Researcher: The target is a general stress protein from Bacillales: MVQGVKETQLQEKIVKALSGNPVCSFATIEGNKPKVRYMALFNDNLTIYLATNKKTHKVEELQKNPHVHILTGFDGKPSSVILQVEGTAKISQNESLKEKLWQDDFKQYFEGKQDPNYVIIEVTPSQIEYMNGEGQPEVWQG

The starting design is an antibody Fv, numbered sequentially along each chain: VH: QVQLVQSGAEVKKPGASVKVSCKAFGYTFTDGAIHWVRQAPGQGLEWVGWIRPSDGKTNYAQKFQGRVTMTRDTSISTAYMELSRLRSDDTAVYYCARPELFPGAFHIWGQGTMVTVSS VL: DIQMTQSPSSVSASVGDRVTIACRASESIGLNLNWYQQRPGKAPQLLIYAAKVLASGVPSRFSGSGSGTDFTLTINSLQPEDFATYYCQQSYKFPYTFGGGTKLEIK

This is the structural model for those sequences.
């Protein structure tokens, strides 16, 4: 019971932090070298979604190596809640998911929510480190 | 260095047209839209629209529909905004701008082009 | 169209002061809120995007907060270079719309 309550409270804090952090640094492995870029972050509970173009190098490389890392929460303050997410990614063309995440301003990149180049990177966390500047990091394990 | 460089100031009479240019440097011109934003003297910022250089598709604020035409020339990495049937309340600085890392956040701005409409 | 209401329209403050500027959207825009600084005679410069993320090179005395409809820009310990006009802008739907601006003047 105590362990289950602590895990539930940590998960709730992580979900709140994800929902409050609209961008992230997204790291992939491309040709045995790390690559990082900023991406808009969306979540459903602990699952992380990133919209992208199917034809980018990151999509090609994720099909070869699905291991990823996400850093988010930086807002210019030392006391910011920071998340370090280790996980695996897969590429989704699920129409319901694409519609859910669609924003009107994506028209500057895609023809519409059904554009075959509009795809979603779905990240399943295996470990999340939660840091708020007040002592030791808390670690959630998938 | 990513940069947007605009054409020089213009003085026009009511009823005329003006065409402002915006030349892009330091990135692949066909990657993402060029937006246009104007600012009347002493006033705030007003979004005019965007052009996607890869295929020339445009999106205009309804206020400008029918009077604005945005074009581009990919061979010289240049976007254009033409505003016709000018009125005195079109007097403004016209900026081109683009997002870089986050959709809709204009990280890169041109220096602005003053367009003055007076009789 | 989404109306952005910015307040106050002007603020008189001294170097070292803390200033807070509010921005309200007429409907929920999530975290799709950006802040710009404009010095006289210059193009706007991005300060904050996605409600709270500092743009590259922006000093940590600037911060953004809020989500949905209510947003705040805070400047801690004003410096002489901070006297400028500040604009919020929503990037949720076209047409993109800006707040009316807040002119920050030296007292």
């Amino acid at each position: 019971m105590v362990q289950g309550v602590k895990e539930t409270q940590l998960q709730e804090k992580i979900v709140k932090a994800l929902s409050g952090n609209p961008v992230c640094s997204f790291a992939t492995i491309e040709g045995n070298k790390p690559k990082v870029r900023y991406m808009a972050l969306f979540n459903d509970n602990l699952t992380i979604y990133l919209a992208t173009n199917k034809k980018t190098h990151k999509v090609e490389e994720l099909q070869k190596n699905p291991h990823v890392h996400i850093l988010t929460g930086f807002d210019g303050k030392p006391s910011s809640v920071i998340l370090q997410v280790e996980g695996t990614a897969k590429i989704s063309q699920n129409e319901s998911l694409k519609e859910k995440l669609w924003q009107d301003d994506f028209k500057q990149y895609f023809e519409g929510k059904q554009d075959p180049n509009y795809v979603i990177i779905e990240v399943t966390p295996s470990q999340i480190e939660y840091m708020n500047g007040e002592g030791q990091p808390e670690v959630w394990q998938g | 260095q990513v940069q947007l460089v605009q054409s020089g100031a213009e003085v026009k009479k009511p009823g005329a047209s003006v065409k402002v240019s915006c030349k892009a440097f330091g990135y692949t011109f066909t990657d993402g839209a060029i937006h246009w934003v104007r600012q009347a003297p002493g006033q705030g910022l007003e979004w005019v629209g965007w052009i996607r250089p890869s295929d020339g598709k445009t999106n205009y604020a309804q206020k400008f529909q029918g009077r604005v035409t945005m074009t581009r020339d990919t061979s010289i990495s240049t976007a254009y905004m033409e505003l016709s049937r000018l009125r005195s309340d079109d007097t403004a600085v016209y900026y081109c701008a683009r997002p870089e890392l986050f959709p809709g956040a204009f990280h890169i701005w041109g220096q602005g082009t003053m367009v003055t409409v007076s009789s | 169209d989404i109306q952005m209401t910015q307040s106050p329209s002007s603020v008189s403050a001294s170097v070292g002061d803390r200033v807070t500027i509010a921005c309200r959207a007429s409907e929920s825009i999530g975290l799709n809120l950006n802040w710009y600084q404009q010095r006289p005679g210059k193009a706007p410069q991005l300060l904050i995007y996605a409600a709270k993320v500092l743009a590259s090179g922006v000093p940590s005395r600037f911060s953004g907060s809020g989500s949905g409809t209510d947003f705040t820009l805070t400047i801690n310990s004003l410096q002489p270079e901070d006297f400028a006009t500040y604009y919020c802008q929503q990037s949720y739907k076209f047409p993109y719309t800006f707040g009316g601006g807040t002119k920050l003047e030296i007292k």

How does it sit?

Modeller: Nothing here is measured: the structures are predicted, and each effect is judged from the modelled interface. Heavy-chain His35, Trp50 and Arg52 and light-chain Lys93, Phe94 and Tyr96 gather around the target helix carrying Asp104 to Gln108. Light-chain Leu31, Tyr49, Ala50 and Lys52 cover target Gly20 to Val23, while CDR-H3 reaches the target's strands at Val23 and Tyr38.

Researcher: What does serine in place of light-chain Lys52, in CDR-L2, do?

Modeller: It is predicted to be damaging. The lysine hydrogen-bonds to the backbone of target Gly20. Serine may be too short to reach, though this design has no reliable structure to confirm that.

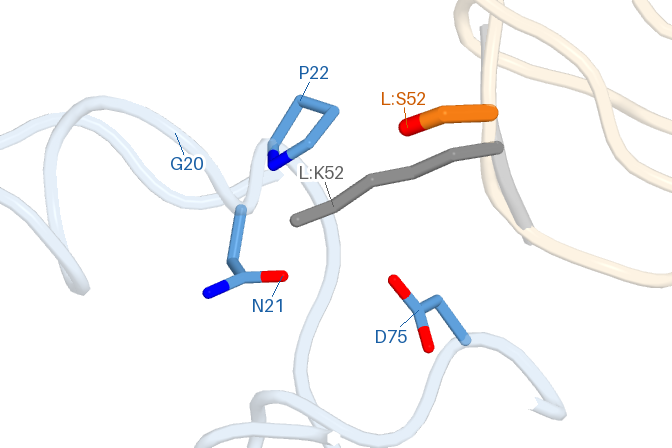
Serine (orange) in place of light-chain Lys52 (gray), with target Gly20, Asn21 and Pro22 (blue). Only one of the repeated predictions is pictured each time, with dashes for its possible hydrogen bonds; a bond that most other predictions lack is treated as absent in the text.

Researcher: And glutamate in place of heavy-chain Leu101, with threonine in place of light-chain Val53?

Modeller: That pair is also predicted to be damaging. The CDR-H3 leucine rests against target Tyr38, and the CDR-L2 valine grazes target Phe74. Polar replacements may suit these aromatic neighbours less well, but their placement is uncertain.

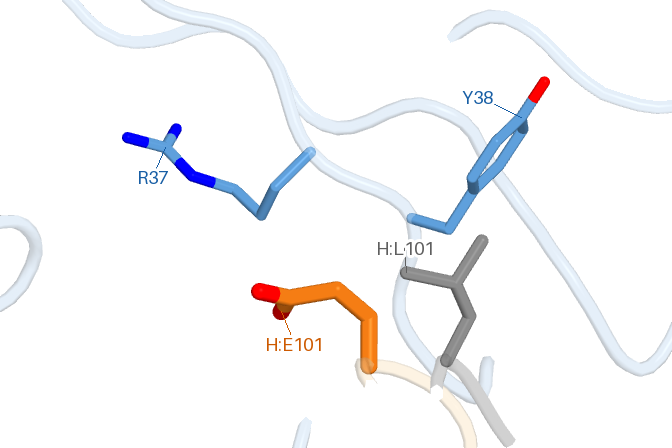
Glutamate in place of heavy-chain Leu101, with target Arg37 and Tyr38.

Researcher: What about alanine in place of heavy-chain Gly104, leucine in place of light-chain Ala50 and tryptophan in place of light-chain Phe94?

Modeller: They are predicted to be tolerated, with no clear change, so the start stays the best design so far. The binder shifts: the new alanine skims the target helix, leucine meets target Val23 instead of Pro22, and tryptophan gains target Gln108 but loses a backbone hydrogen bond to Asp104. Added heavy-chain contacts around the helix may offset lost CDR-H3 packing.

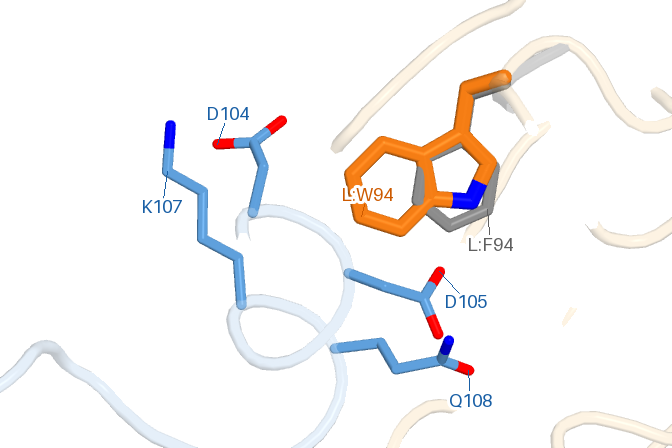
Tryptophan in place of light-chain Phe94, the old binder overlaid on the new pose, with target Asp104, Asp105 and Gln108.

Researcher: Leucine in place of light-chain Tyr96, in CDR-L3?

Modeller: This edit is predicted to be severely damaging. Tyrosine lies against target Asp105 and hydrogen-bonds to it and Gln108. No dependable structure emerges, but leucine's side chain cannot make those bonds, a likely cause.

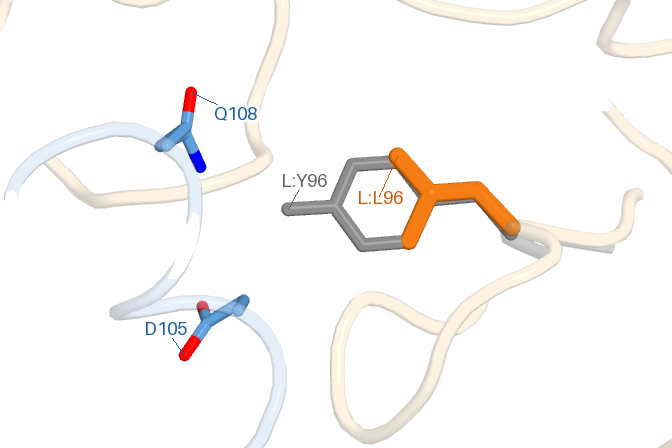
Leucine in place of light-chain Tyr96, with target Asp105 and Gln108.

Researcher: Suppose we put tryptophan in place of heavy-chain Phe102, glutamine in place of light-chain Lys52 and aspartate in place of light-chain Tyr96?

Modeller: The combination is predicted to be severely damaging. It alters residues touching target Val23, Gly20, Asp105 and Gln108. The new aspartate might repel target Asp105, but the arrangement is uncertain and no single edit can be blamed.

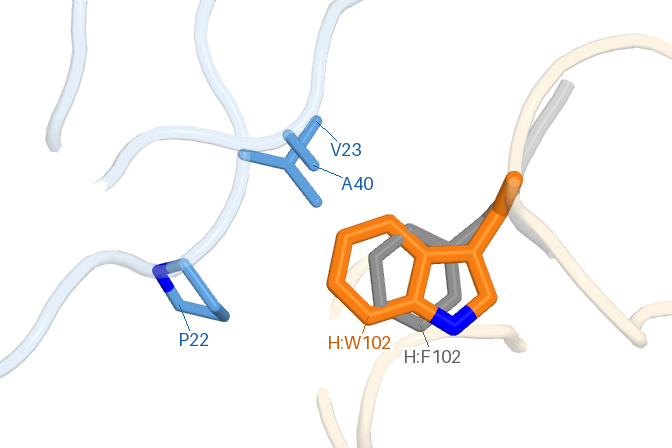
Tryptophan in place of heavy-chain Phe102, with target Pro22, Val23 and Ala40.

Researcher: How about the light-chain edits tyrosine in place of Leu31, aspartate in place of Asn32 and serine in place of Ala50?

Modeller: Together they are predicted to be very damaging. The leucine and alanine touch target Pro22, while the asparagine brushes target Gln103. Extra polarity beside proline's nonpolar ring may be unwelcome, though the binder cannot be placed reliably.

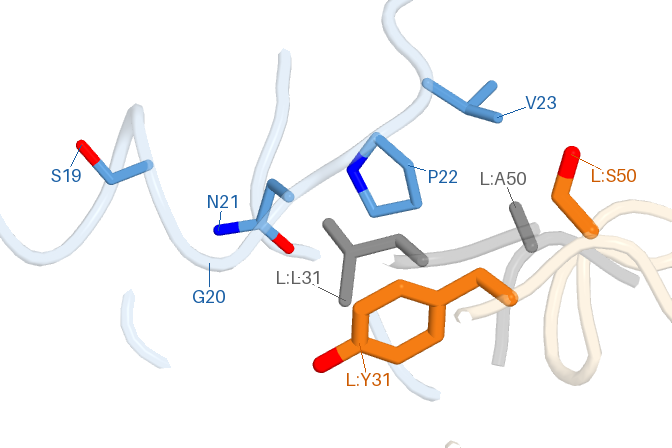
Tyrosine and serine in place of light-chain Leu31 and Ala50, with target Ser19 to Val23.

Researcher: And phenylalanine in place of light-chain Leu31, in CDR-L1?

Modeller: It is predicted to be strongly advantageous, giving the best design so far. Where leucine touches only target Pro22, phenylalanine covers Gly20 too, and light-chain Tyr92 now settles against target Gln103. A flat ring plausibly fits the surface that glycine and proline offer. This edit carries forward.

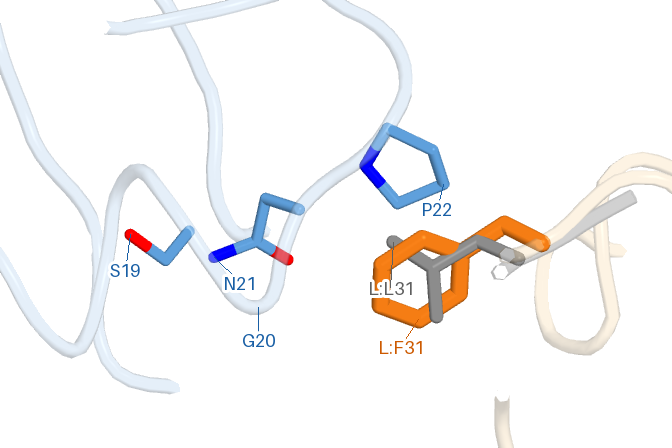
Phenylalanine in place of light-chain Leu31, with target Ser19 to Pro22.

Researcher: What of methionine in place of heavy-chain Phe102, with lysine in place of light-chain Asn32?

Modeller: Against the best design so far, this is predicted to be damaging. Methionine keeps target Val23 and adds Ala40. Lysine trades a hydrogen bond to target Gln103 for packing there and a salt bridge with Asp105. Light-chain Ala50, Tyr92 and Phe94 each lose some packing, which may outweigh the gains.

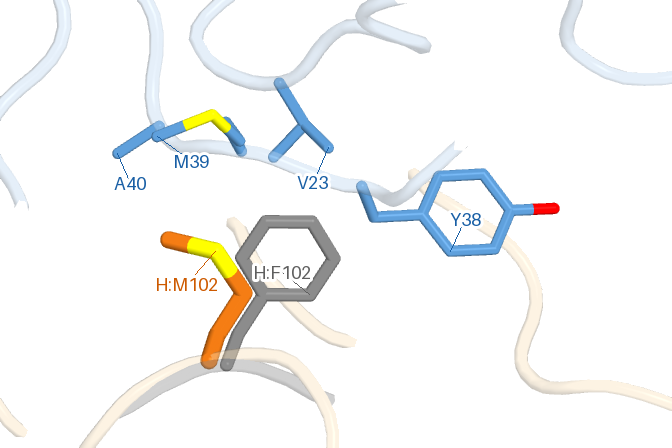
Methionine in place of heavy-chain Phe102, with target Val23, Tyr38 and Ala40.

Researcher: And lysine in place of light-chain Asn32 alone?

Modeller: That too is predicted to be damaging. The salt bridge with target Asp105 forms, but target Gln103 again loses its hydrogen bond and its contact with light-chain Tyr92. Heavy-chain Arg52 and Lys57 also lose salt bridges to target Glu111. The new contacts apparently fail to compensate.

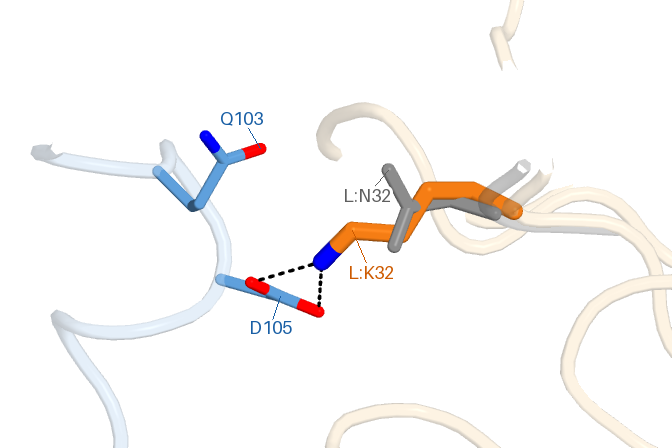
Lysine in place of light-chain Asn32, with target Gln103 and Asp105.

Researcher: What about the light-chain edits tyrosine in place of Phe31, arginine in place of Lys52 and asparagine in place of Tyr92?

Modeller: This design is predicted to be severely damaging. Tyrosine keeps the ring's packing and adds a hydrogen bond to target Gly20, while arginine keeps lysine's hydrogen bonds but leaves target Pro22. Target Gln103 loses both light-chain Tyr92's packing and its bond to light-chain Asn32. Those losses may matter, but the edits cannot be separated.

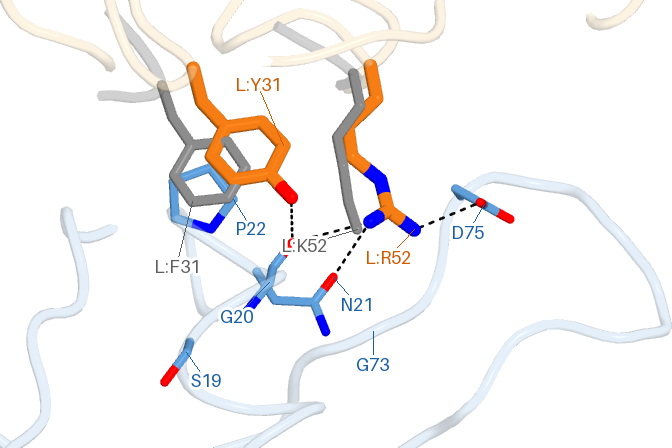
Arginine and tyrosine in place of light-chain Lys52 and Phe31, with target Gly20, Asn21 and Pro22.

Researcher: Glutamate in place of heavy-chain Asp31, in CDR-H1?

Modeller: It is predicted to be tolerated, essentially neutral, and is not kept. Neither side chain holds a consistent contact with the target, and the charge is unchanged.

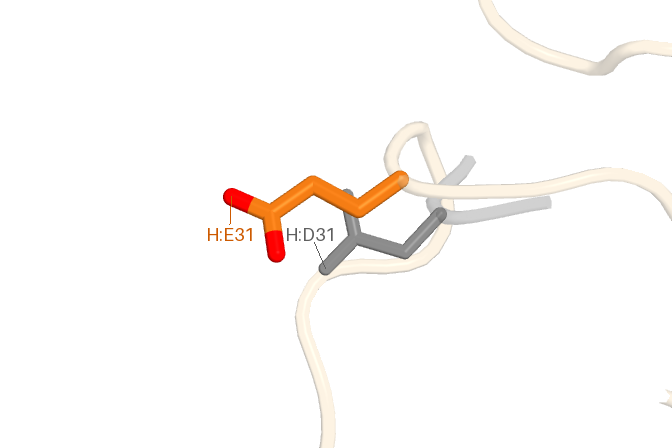
Glutamate in place of heavy-chain Asp31, with no target residue near enough to draw.

Researcher: What happens with threonine in place of heavy-chain Pro53, glycine in place of heavy-chain Ala105 and lysine in place of light-chain Asn32?

Modeller: The set is predicted to be advantageous, and all three enter the best design so far. Lysine now preserves the hydrogen bond to target Gln103 while bridging to Asp105. Heavy-chain Arg52 gains contacts along target Gln108 to Phe110, although the Glu111 salt bridges go and heavy-chain Phe102 leaves target Val23. Neither edited heavy-chain position steadily touches the target, so they may act by reshaping CDR-H2 and CDR-H3.

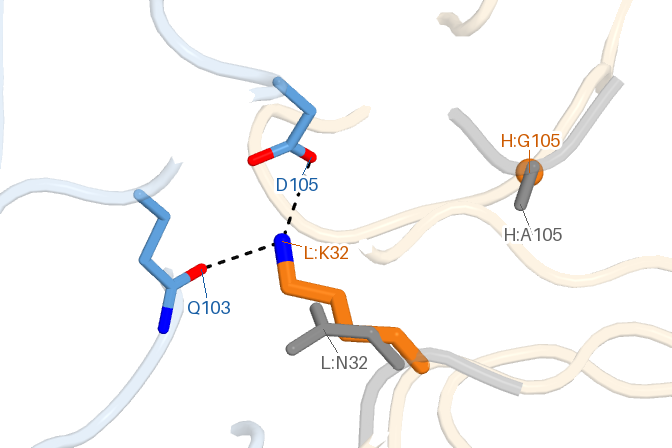
Lysine in place of light-chain Asn32 and glycine in place of heavy-chain Ala105, with target Gln103 and Asp105.

Researcher: And asparagine in place of heavy-chain Trp50, in CDR-H2?

Modeller: That is predicted to be highly damaging. Tryptophan's broad ring lies against target Lys107 and Gln108, whereas asparagine scarcely reaches Gln108. It is probably too small to support the helix.

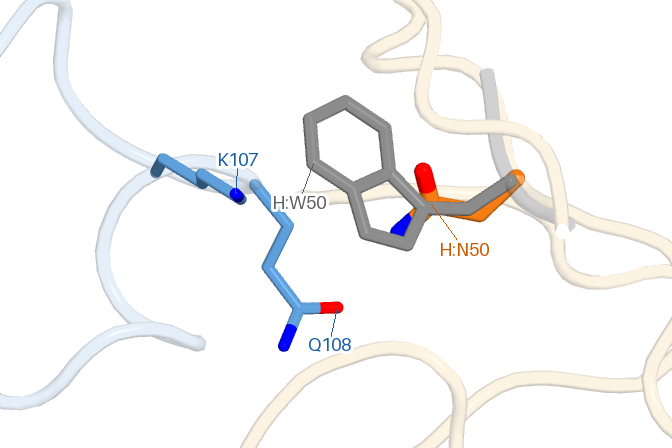
Asparagine in place of heavy-chain Trp50, with target Lys107 and Gln108.

Researcher: How about methionine in place of heavy-chain Phe102, with leucine in place of heavy-chain Pro103?

Modeller: This CDR-H3 pair is predicted to be advantageous and joins the best design so far. The phenylalanine by now sits against target Ala51, Phe106 and Tyr109; methionine keeps these, adding Phe110 and a hydrogen bond from its own backbone to Tyr109. Leucine retains target Val23 and exchanges Ala40 for Tyr38 and Met39. Flexible nonpolar side chains may fill this hydrophobic patch better, though neither earns the credit alone.

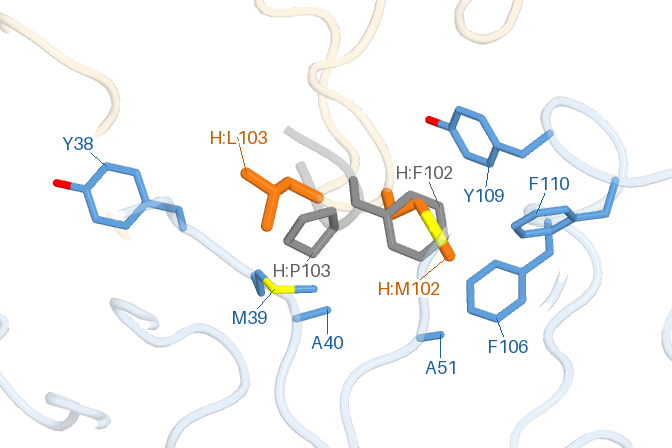
Methionine and leucine in place of heavy-chain Phe102 and Pro103, with target Tyr38, Met39, Phe106, Tyr109 and Phe110.

Researcher: What of asparagine in place of heavy-chain His35, tyrosine in place of heavy-chain Arg52 and tyrosine in place of light-chain Phe94?

Modeller: They are predicted to be severely damaging. Asparagine still hydrogen-bonds to target Gln108, but the light-chain tyrosine no longer packs there. Arginine's bonds to the target backbone at Lys107 and Phe110 give way to a bond at Tyr109. Despite gains near the helix, contacts with target Gly20, Pro22 and Val23 are lost, which may explain the cost.

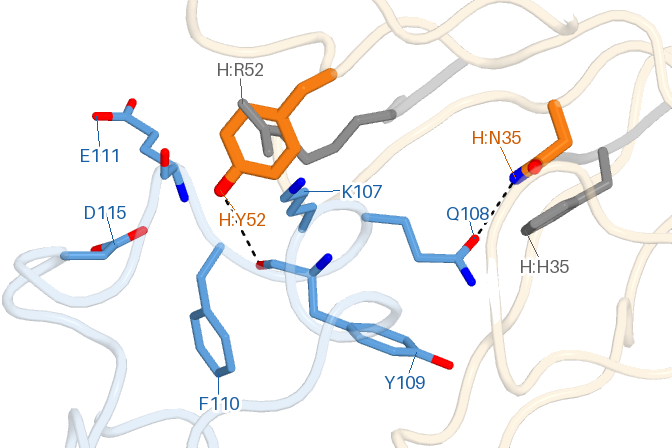
Tyrosine and asparagine in place of heavy-chain Arg52 and His35, with target Lys107 to Glu111.

Researcher: And tyrosine in place of heavy-chain His35, in CDR-H1?

Modeller: It is predicted to be severely damaging. Tyrosine keeps a hydrogen bond to target Gln108 and adds packing, so the contacts do not explain the result.

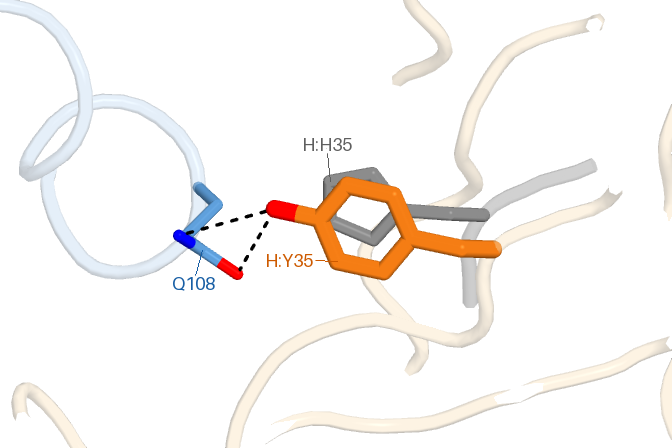
Tyrosine in place of heavy-chain His35, with target Gln108.

Researcher: Which design ranks highest overall?

Modeller: The one with heavy-chain Thr53, Met102, Leu103 and Gly105 and light-chain Phe31 and Lys32, a combination predicted to be strongly advantageous over the start.

Its sequence is: VH: QVQLVQSGAEVKKPGASVKVSCKAFGYTFTDGAIHWVRQAPGQGLEWVGWIRTSDGKTNYAQKFQGRVTMTRDTSISTAYMELSRLRSDDTAVYYCARPELMLGGFHIWGQGTMVTVSS VL: DIQMTQSPSSVSASVGDRVTIACRASESIGFKLNWYQQRPGKAPQLLIYAAKVLASGVPSRFSGSGSGTDFTLTINSLQPEDFATYYCQQSYKFPYTFGGGTKLEIK

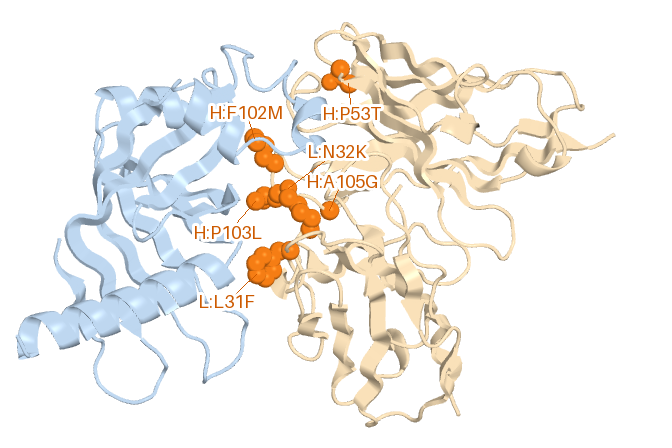
The whole complex, target pale blue and binder pale orange, with side chains that differ from the start as orange spheres.

Researcher: So what does this target want from a binder?

Modeller: At the target helix around Gln108, the predictions favor heavy-chain Trp50's broad ring and the hydrogen-bonding rings of heavy-chain His35 and light-chain Tyr96, with heavy-chain Arg52 and light-chain Phe94 alongside. At target Gly20 to Pro22, they favor a nonpolar aromatic, light-chain Phe31, and a long hydrogen-bond donor, light-chain Lys52. Across the target's strands and neighbouring aromatics, they favor the flexible hydrophobic pair of heavy-chain Met102 and Leu103. Light-chain Lys32 is favored only in company with heavy-chain Thr53 and Gly105, where it bonds to both target Gln103 and Asp105.

The predictions argue against shrinking heavy-chain Trp50 or light-chain Tyr96 and Lys52, against tyrosine in place of heavy-chain His35 and, less certainly, against adding polarity at nonpolar contacts or gaining a salt bridge at the expense of existing bonds.